User: The target is the antibiotic biosynthesis monooxygenase from Zavarzinia aquatilis, possibly one domain of it, and the binder is an antibody Fv. How does the starting design sit?

Target: MLGLIATMRIQDGKTAEFERVFLDLAAKVRANEPGNLTYQLTRSRAEPNTYKVLEIYSDEAAFKAHGASDHFKAAGPALGSVLAGRPDLEILDGIVGA

Starting design: VH: QVQLVQSGAEVKKPGASVKVSCKASGYTSTRNYIHWVRQAPGQGLEWMGEILRLVDFTNYNEKFKSRVTMTRDTSTSTVYMELSSLRSEDTAVYYCARDTPYWAFDLWGQGTTVTVSS VL: DIQMTQSPSSLSASVGDRVTITCRASQGVSIFVAWYQQKPGKAPKLLIYSASKLQTGVPSRFSGSGSGTDFTFTISSLQPEDIATYYCQQHFGMTATFGQGTKLEIK

Reply: Every structure and binding effect here is computed, not measured. Binder residues are marked HC (heavy chain) or LC (light chain) and numbered sequentially along each chain; unmarked residues are the target's.

Arg86, in a target loop, forms salt bridges with HC Glu50 and HC Asp99, with HC Tyr33 and HC Trp103 alongside. CDR-H2 covers Phe63 and Ile91, while the light chain rests around Gly80.

User: What does HC Tyr33→Glu do in CDR-H1?

Reply: Predicted binding is reduced. Tyrosine lies against Arg86 and Leu89, whereas glutamate yields no reliable pose. Another acid near the arginine apparently cannot replace that ring.

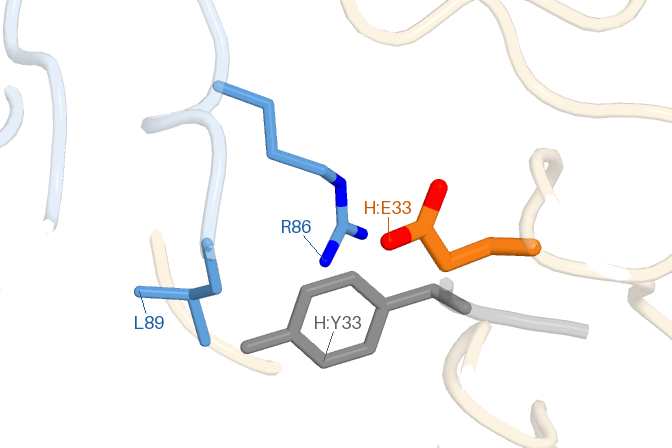
HC Tyr33→Glu near Arg86 and Leu89, with the old side chain gray, the new orange and target residues blue. Only one of the repeated predictions is pictured each time, with dashes for its possible hydrogen bonds; the description keeps to bonds found in a majority of the models.

User: And HC Trp103→Glu, in CDR-H3?

Reply: This variant ranks lower. Tryptophan covers Gly85 and Arg86, probably offering a flat surface that glutamate lacks, and the placement becomes uncertain.

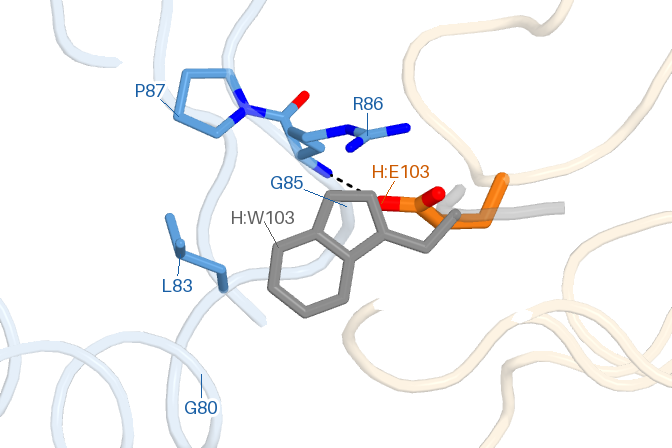
HC Trp103→Glu near Gly85, Arg86 and Pro87.

User: What about HC Tyr33→His?

Reply: Computed binding goes down, with no dependable pose. Histidine is aromatic but may be too small or polar to replace tyrosine against Arg86 and Leu89.

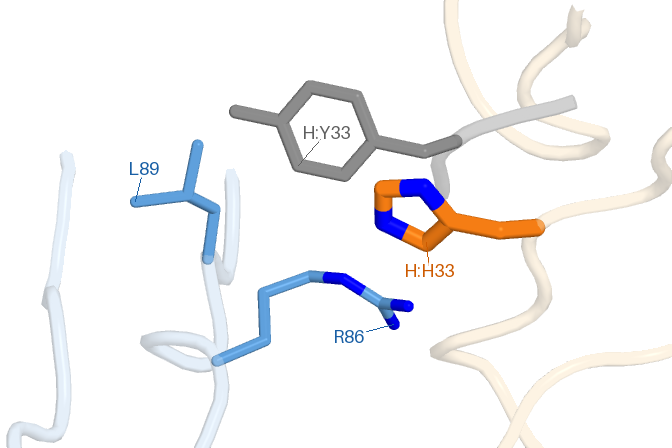
HC Tyr33→His beside Arg86 and Leu89.

User: HC Val55→Leu, in CDR-H2?

Reply: Predicted binding is essentially unchanged. Both residues touch Leu2, Glu60, Phe63 and Ile91, suggesting that this largely hydrophobic patch accepts extra bulk without rewarding it.

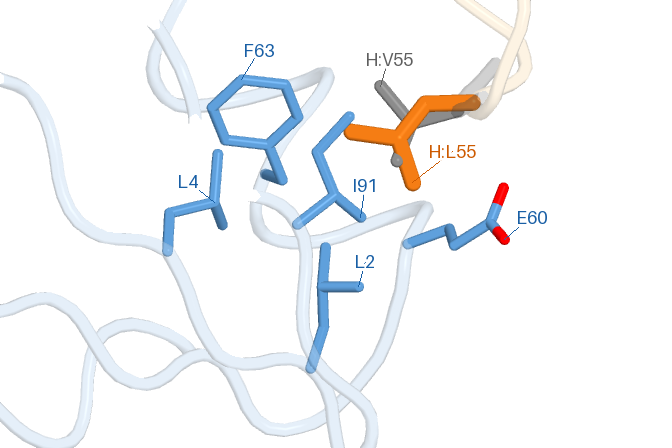
HC Val55→Leu among Leu2, Glu60, Phe63 and Ile91.

User: How about HC Leu52→Ile + LC Phe32→Tyr, in CDR-H2 and CDR-L1?

Reply: The pair is less likely to bind, by the model. The leucine meets Phe63 and Leu89, and the phenylalanine meets Gly80, Leu83 and Ala84. The variant's pose is unresolved; either the shifted branch or the added hydroxyl could be responsible.

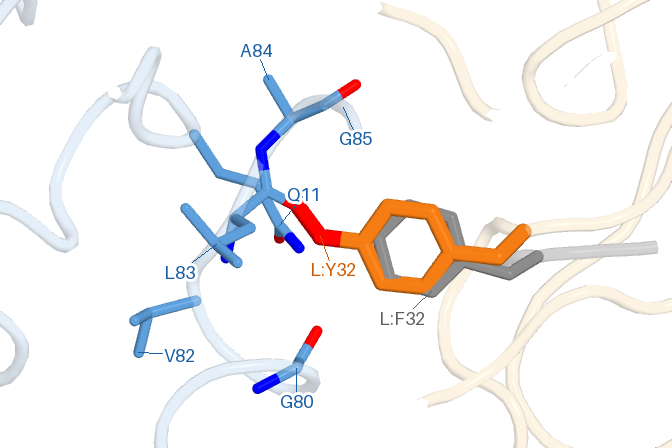
LC Phe32→Tyr near Gly80, Leu83 and Ala84.

User: And LC Gly93→Met + LC Met94→Phe, in CDR-L3?

Reply: Predicted binding is greatly improved, and this becomes the parent, the best design so far and the basis for further edits. Neither old residue holds a steady contact. Now LC Met93 reaches Gly76, Gly80 and Leu83, and LC Phe94 meets Phe72, Lys73 and Gly76.

Glycines leave a helix surface exposed, so large nonpolar side chains can plausibly settle close. That seems to outweigh HC Asn32 and HC Tyr33 losing Leu89, though neither edit can be credited alone.

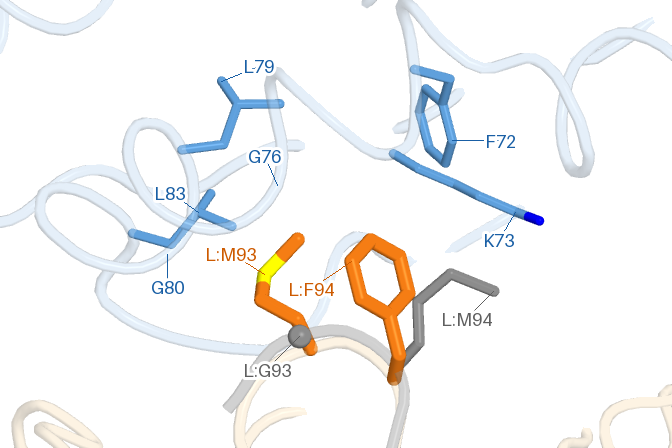
LC Gly93→Met + LC Met94→Phe beside Phe72, Lys73, Gly76, Gly80 and Leu83.

User: What happens with HC Val55→Lys + LC Phe92→Pro?

Reply: Computed binding goes down sharply, and no convincing pose emerges. Lysine puts a charge in valine's largely hydrophobic patch, while proline removes the CDR-L3 ring lying on Pro77 and Gly80 and constrains the backbone. Either could be costly.

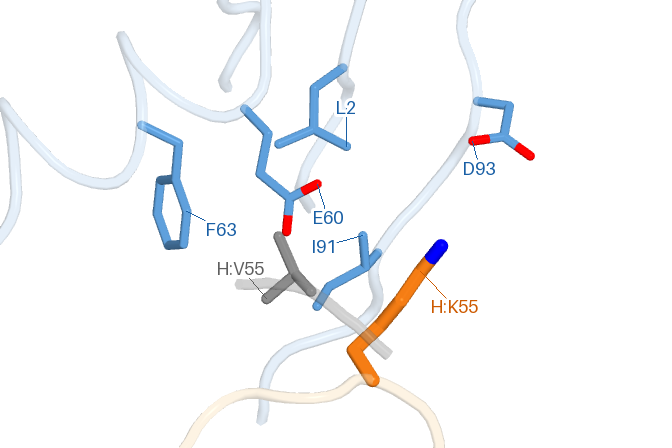
HC Val55→Lys near Leu2, Glu60, Phe63 and Ile91.

User: HC Glu50→Gln + LC Phe32→Gln?

Reply: This ranks far lower. In CDR-H2, the Arg86 salt bridge dwindles to a glancing contact. LC Gln32 trades packing on Leu83, Ala84 and Gly85 for a hydrogen bond to the Gly80 backbone.

HC Trp103 gains Ala84 and LC His91 bonds to Arg86, but HC Val55 loses Leu2, Glu60 and Phe63. The missing charge is a plausible cause, though it is not isolated.

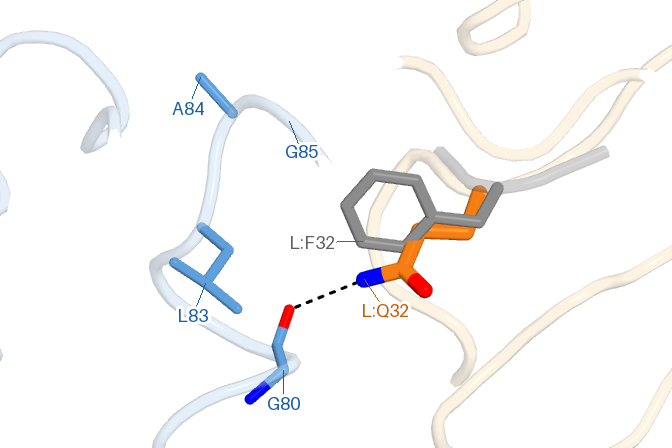
LC Phe32→Gln near Gly80, Leu83, Ala84 and Gly85.

User: And HC Tyr33→Gln + HC Trp103→Asn?

Reply: By the model, it is much less likely to bind, and its position is uncertain. Small amides replace both rings flanking Arg86, including the one spanning Gly85 to Pro87. Lost packing is the likely explanation, consistent with the earlier single edits.

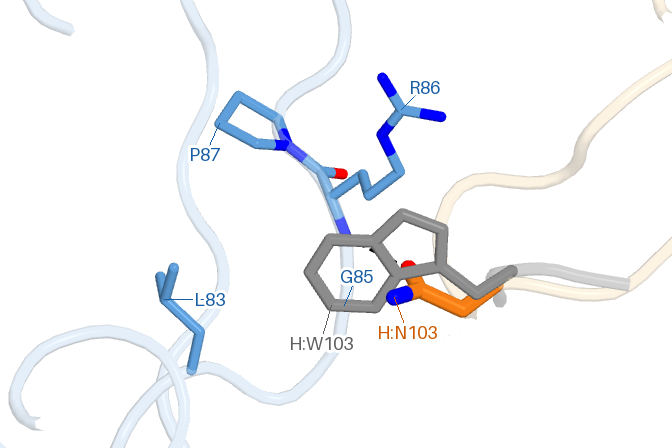
HC Trp103→Asn beside Leu83, Gly85, Arg86 and Pro87.

User: What does HC Asp99→Glu do in CDR-H3?

Reply: Predicted binding is reduced. The longer acid keeps the Arg86 salt bridge and adds packing there, but HC Asp56 loses its bridge to Lys64. The local contacts do not explain the drop.

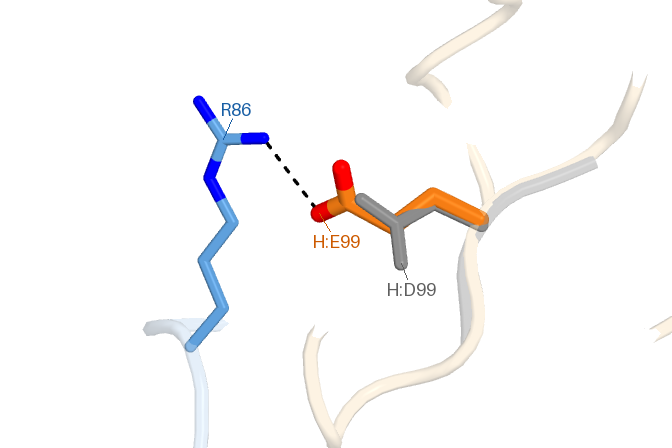
HC Asp99→Glu beside Arg86.

User: HC Phe57→Leu, in CDR-H2?

Reply: Computed binding goes up, making this the parent. Phenylalanine has no stable partner, whereas leucine nestles against Phe63, perhaps because a smaller, flexible hydrophobe fits better.

HC Arg31 also gains a hydrogen bond to the Leu89 backbone. HC Asp56 moves its backbone hydrogen bond from Glu60 to Lys64 and loses its salt bridge, while HC Val55 leaves Leu2.

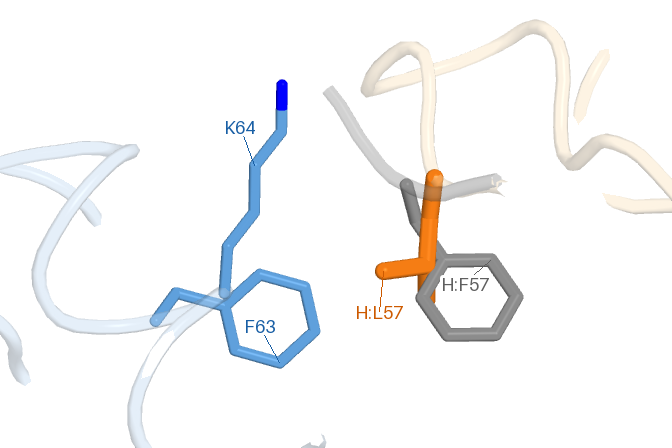
HC Phe57→Leu near Phe63 and Lys64.

User: What about HC Asp99→Glu on this parent?

Reply: Here the ranking is about the same. Glutamate again keeps the bridge and lies along Arg86, while HC Trp103 loses Leu83. The edit's cost seems to depend on its surroundings, and extra length helps in neither setting.

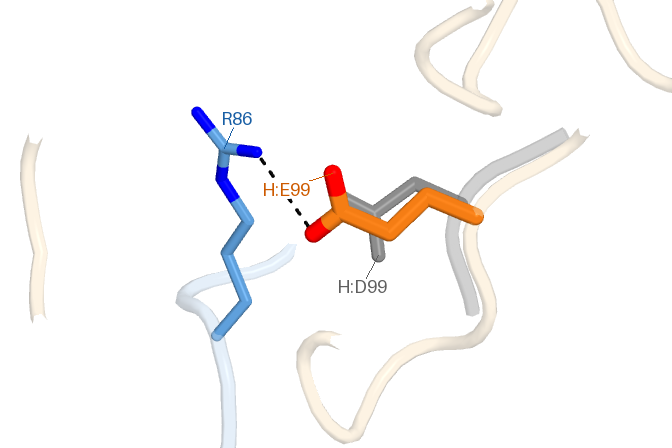
HC Asp99→Glu next to Arg86.

User: And LC Phe92→Leu?

Reply: It ranks lower. Leucine keeps Gly80 but misses Pro77, where an aromatic face probably suits the proline ring. LC Met93 loses Leu83 and HC Asp56 loses Lys64, although LC His91 gains a hydrogen bond to Arg86.

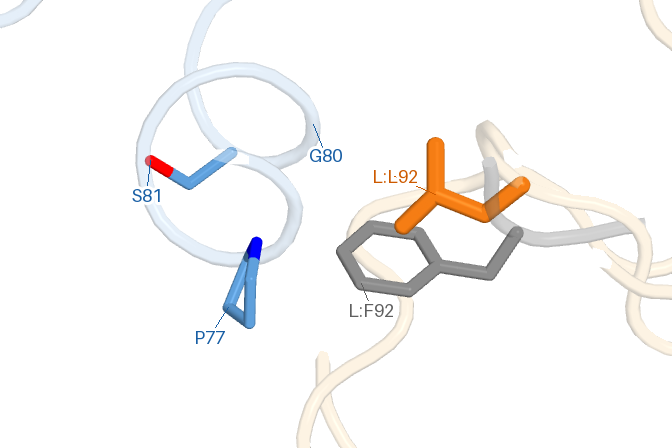
LC Phe92→Leu near Pro77, Gly80 and Ser81.

User: HC Arg31→Leu, in CDR-H1?

Reply: Computed binding holds roughly level. Arginine's salt bridge to Asp88 and hydrogen bond to Leu89 vanish, and leucine finds no lasting contact. New contacts, HC Leu57 with Lys64 and framework HC Arg72 with Glu60, may compensate.

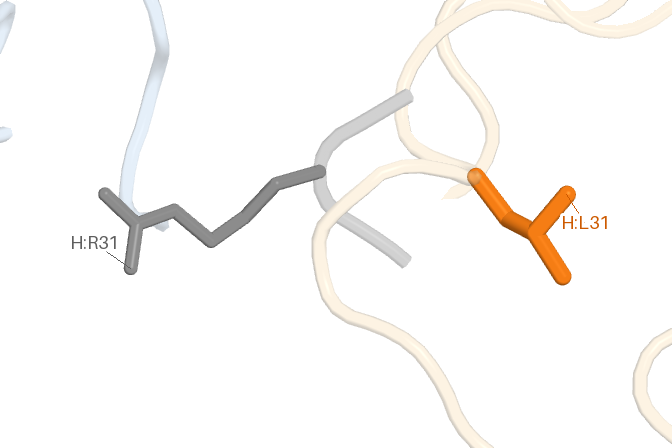
HC Arg31→Leu, with the old binder laid onto the new pose and no target residue close enough to draw.

User: How does LC Phe32→His fare?

Reply: Predicted binding is improved, and the edit joins the parent. Phenylalanine simply rests on Leu83, Ala84 and Gly85; histidine keeps Ala84 and hydrogen-bonds to the backbones of Gly80 and Leu83. LC Ile31 also gains Gln11, and LC Met93 gains Leu79.

A compact polar ring seems suited to the backbone exposed where the helix ends. The tyrosine and glutamine variants carry other edits, so they are not clean comparisons.

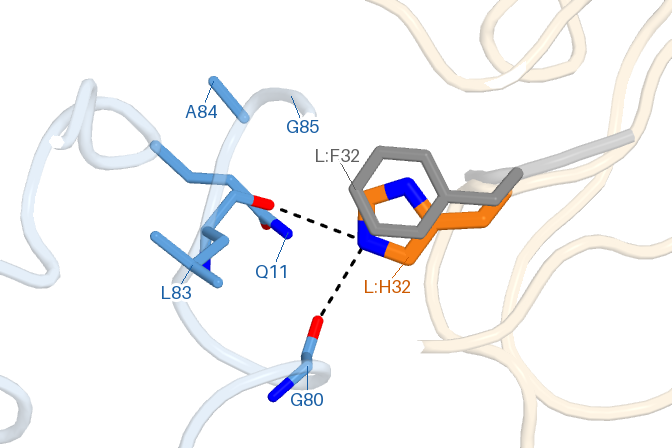
LC Phe32→His near Gln11, Gly80, Leu83 and Ala84.

User: HC Leu54→Glu, in CDR-H2?

Reply: The variant is about as likely to bind, by the model. Both side chains touch Ile91, so glutamate's carbon stem may be enough, with its charge presumably facing solvent.

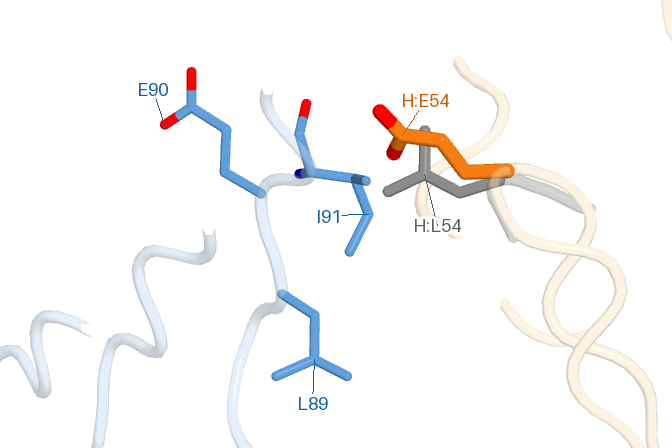
HC Leu54→Glu beside Leu89, Glu90 and Ile91.

User: And HC Trp103→Met?

Reply: Computed binding goes down. Methionine retains Gly85 and Arg86 but gives up Leu83 and Pro87. HC Val55 and HC Leu57 also leave Phe63, and LC Met93 leaves Leu83. Hydrophobicity alone apparently cannot replace tryptophan's breadth.

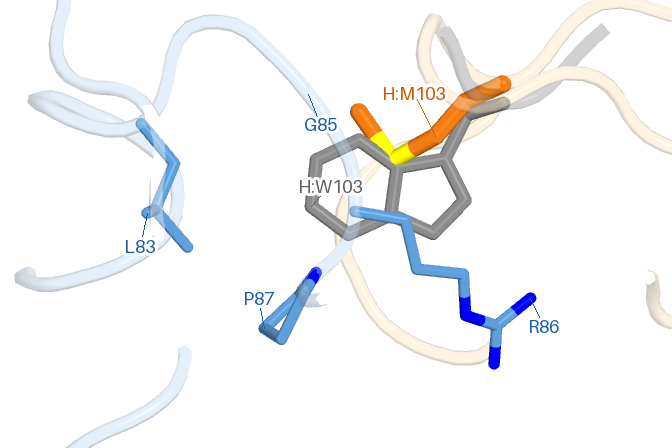
HC Trp103→Met near Leu83, Gly85, Arg86 and Pro87.

User: What about HC Asp106→Gly, in CDR-H3?

Reply: Predicted binding is practically unchanged. Neither residue engages the target consistently, which probably explains the tolerance.

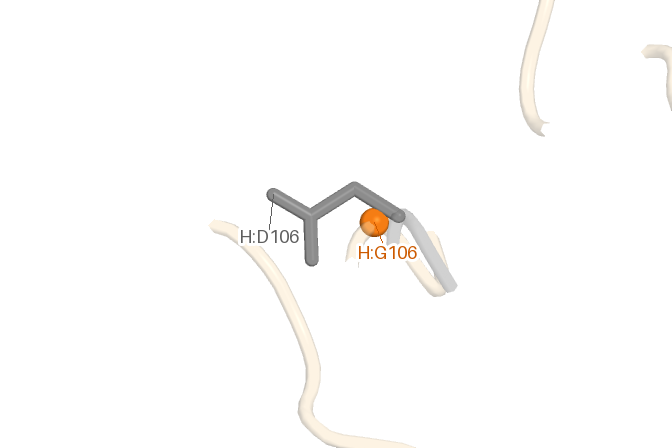
HC Asp106→Gly, with no target residue near enough to show.

User: Which design is best overall?

Reply: The one carrying HC Phe57→Leu + LC Phe32→His + LC Gly93→Met + LC Met94→Phe. It ranks far higher than the start, with a confidently predicted interface.

Final design: VH: QVQLVQSGAEVKKPGASVKVSCKASGYTSTRNYIHWVRQAPGQGLEWMGEILRLVDLTNYNEKFKSRVTMTRDTSTSTVYMELSSLRSEDTAVYYCARDTPYWAFDLWGQGTTVTVSS VL: DIQMTQSPSSLSASVGDRVTITCRASQGVSIHVAWYQQKPGKAPKLLIYSASKLQTGVPSRFSGSGSGTDFTFTISSLQPEDIATYYCQQHFMFTATFGQGTKLEIK

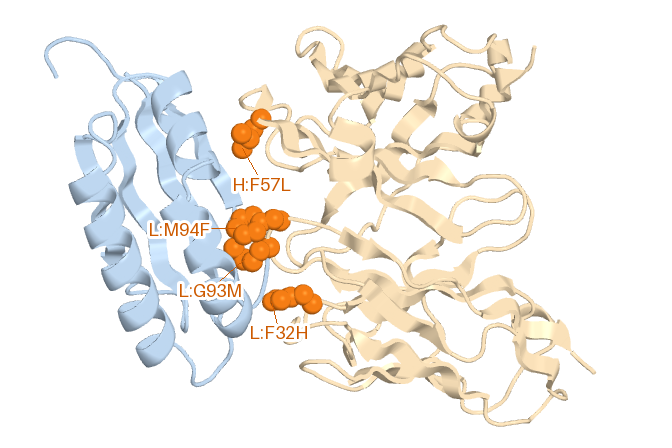
The whole final complex, with the target pale blue, the binder pale orange and changed side chains as orange spheres.

User: What does this target want from a binder?

Reply: The predictions favor surrounding Arg86 with acids at HC 50 and HC 99 and large aromatics at HC Tyr33 and HC Trp103, while HC Pro101 hydrogen-bonds to it backbone to backbone. Along the helical stretch from Phe72 to Gly80, they favor bulky nonpolar residues: LC Phe92, LC Met93 and LC Phe94. LC His32 suits the backbone at the helix's end, and aliphatic residues at HC 55 and HC 57 suit Phe63.

HC 31, HC 54 and HC 106 tolerate the edits tried. The predictions argue against shrinking the rings at HC 33, HC 103 or LC 92, and show no benefit from lengthening HC Asp99. Neutralizing HC Glu50 or charging HC Val55 also looks risky, though that evidence comes only from paired edits.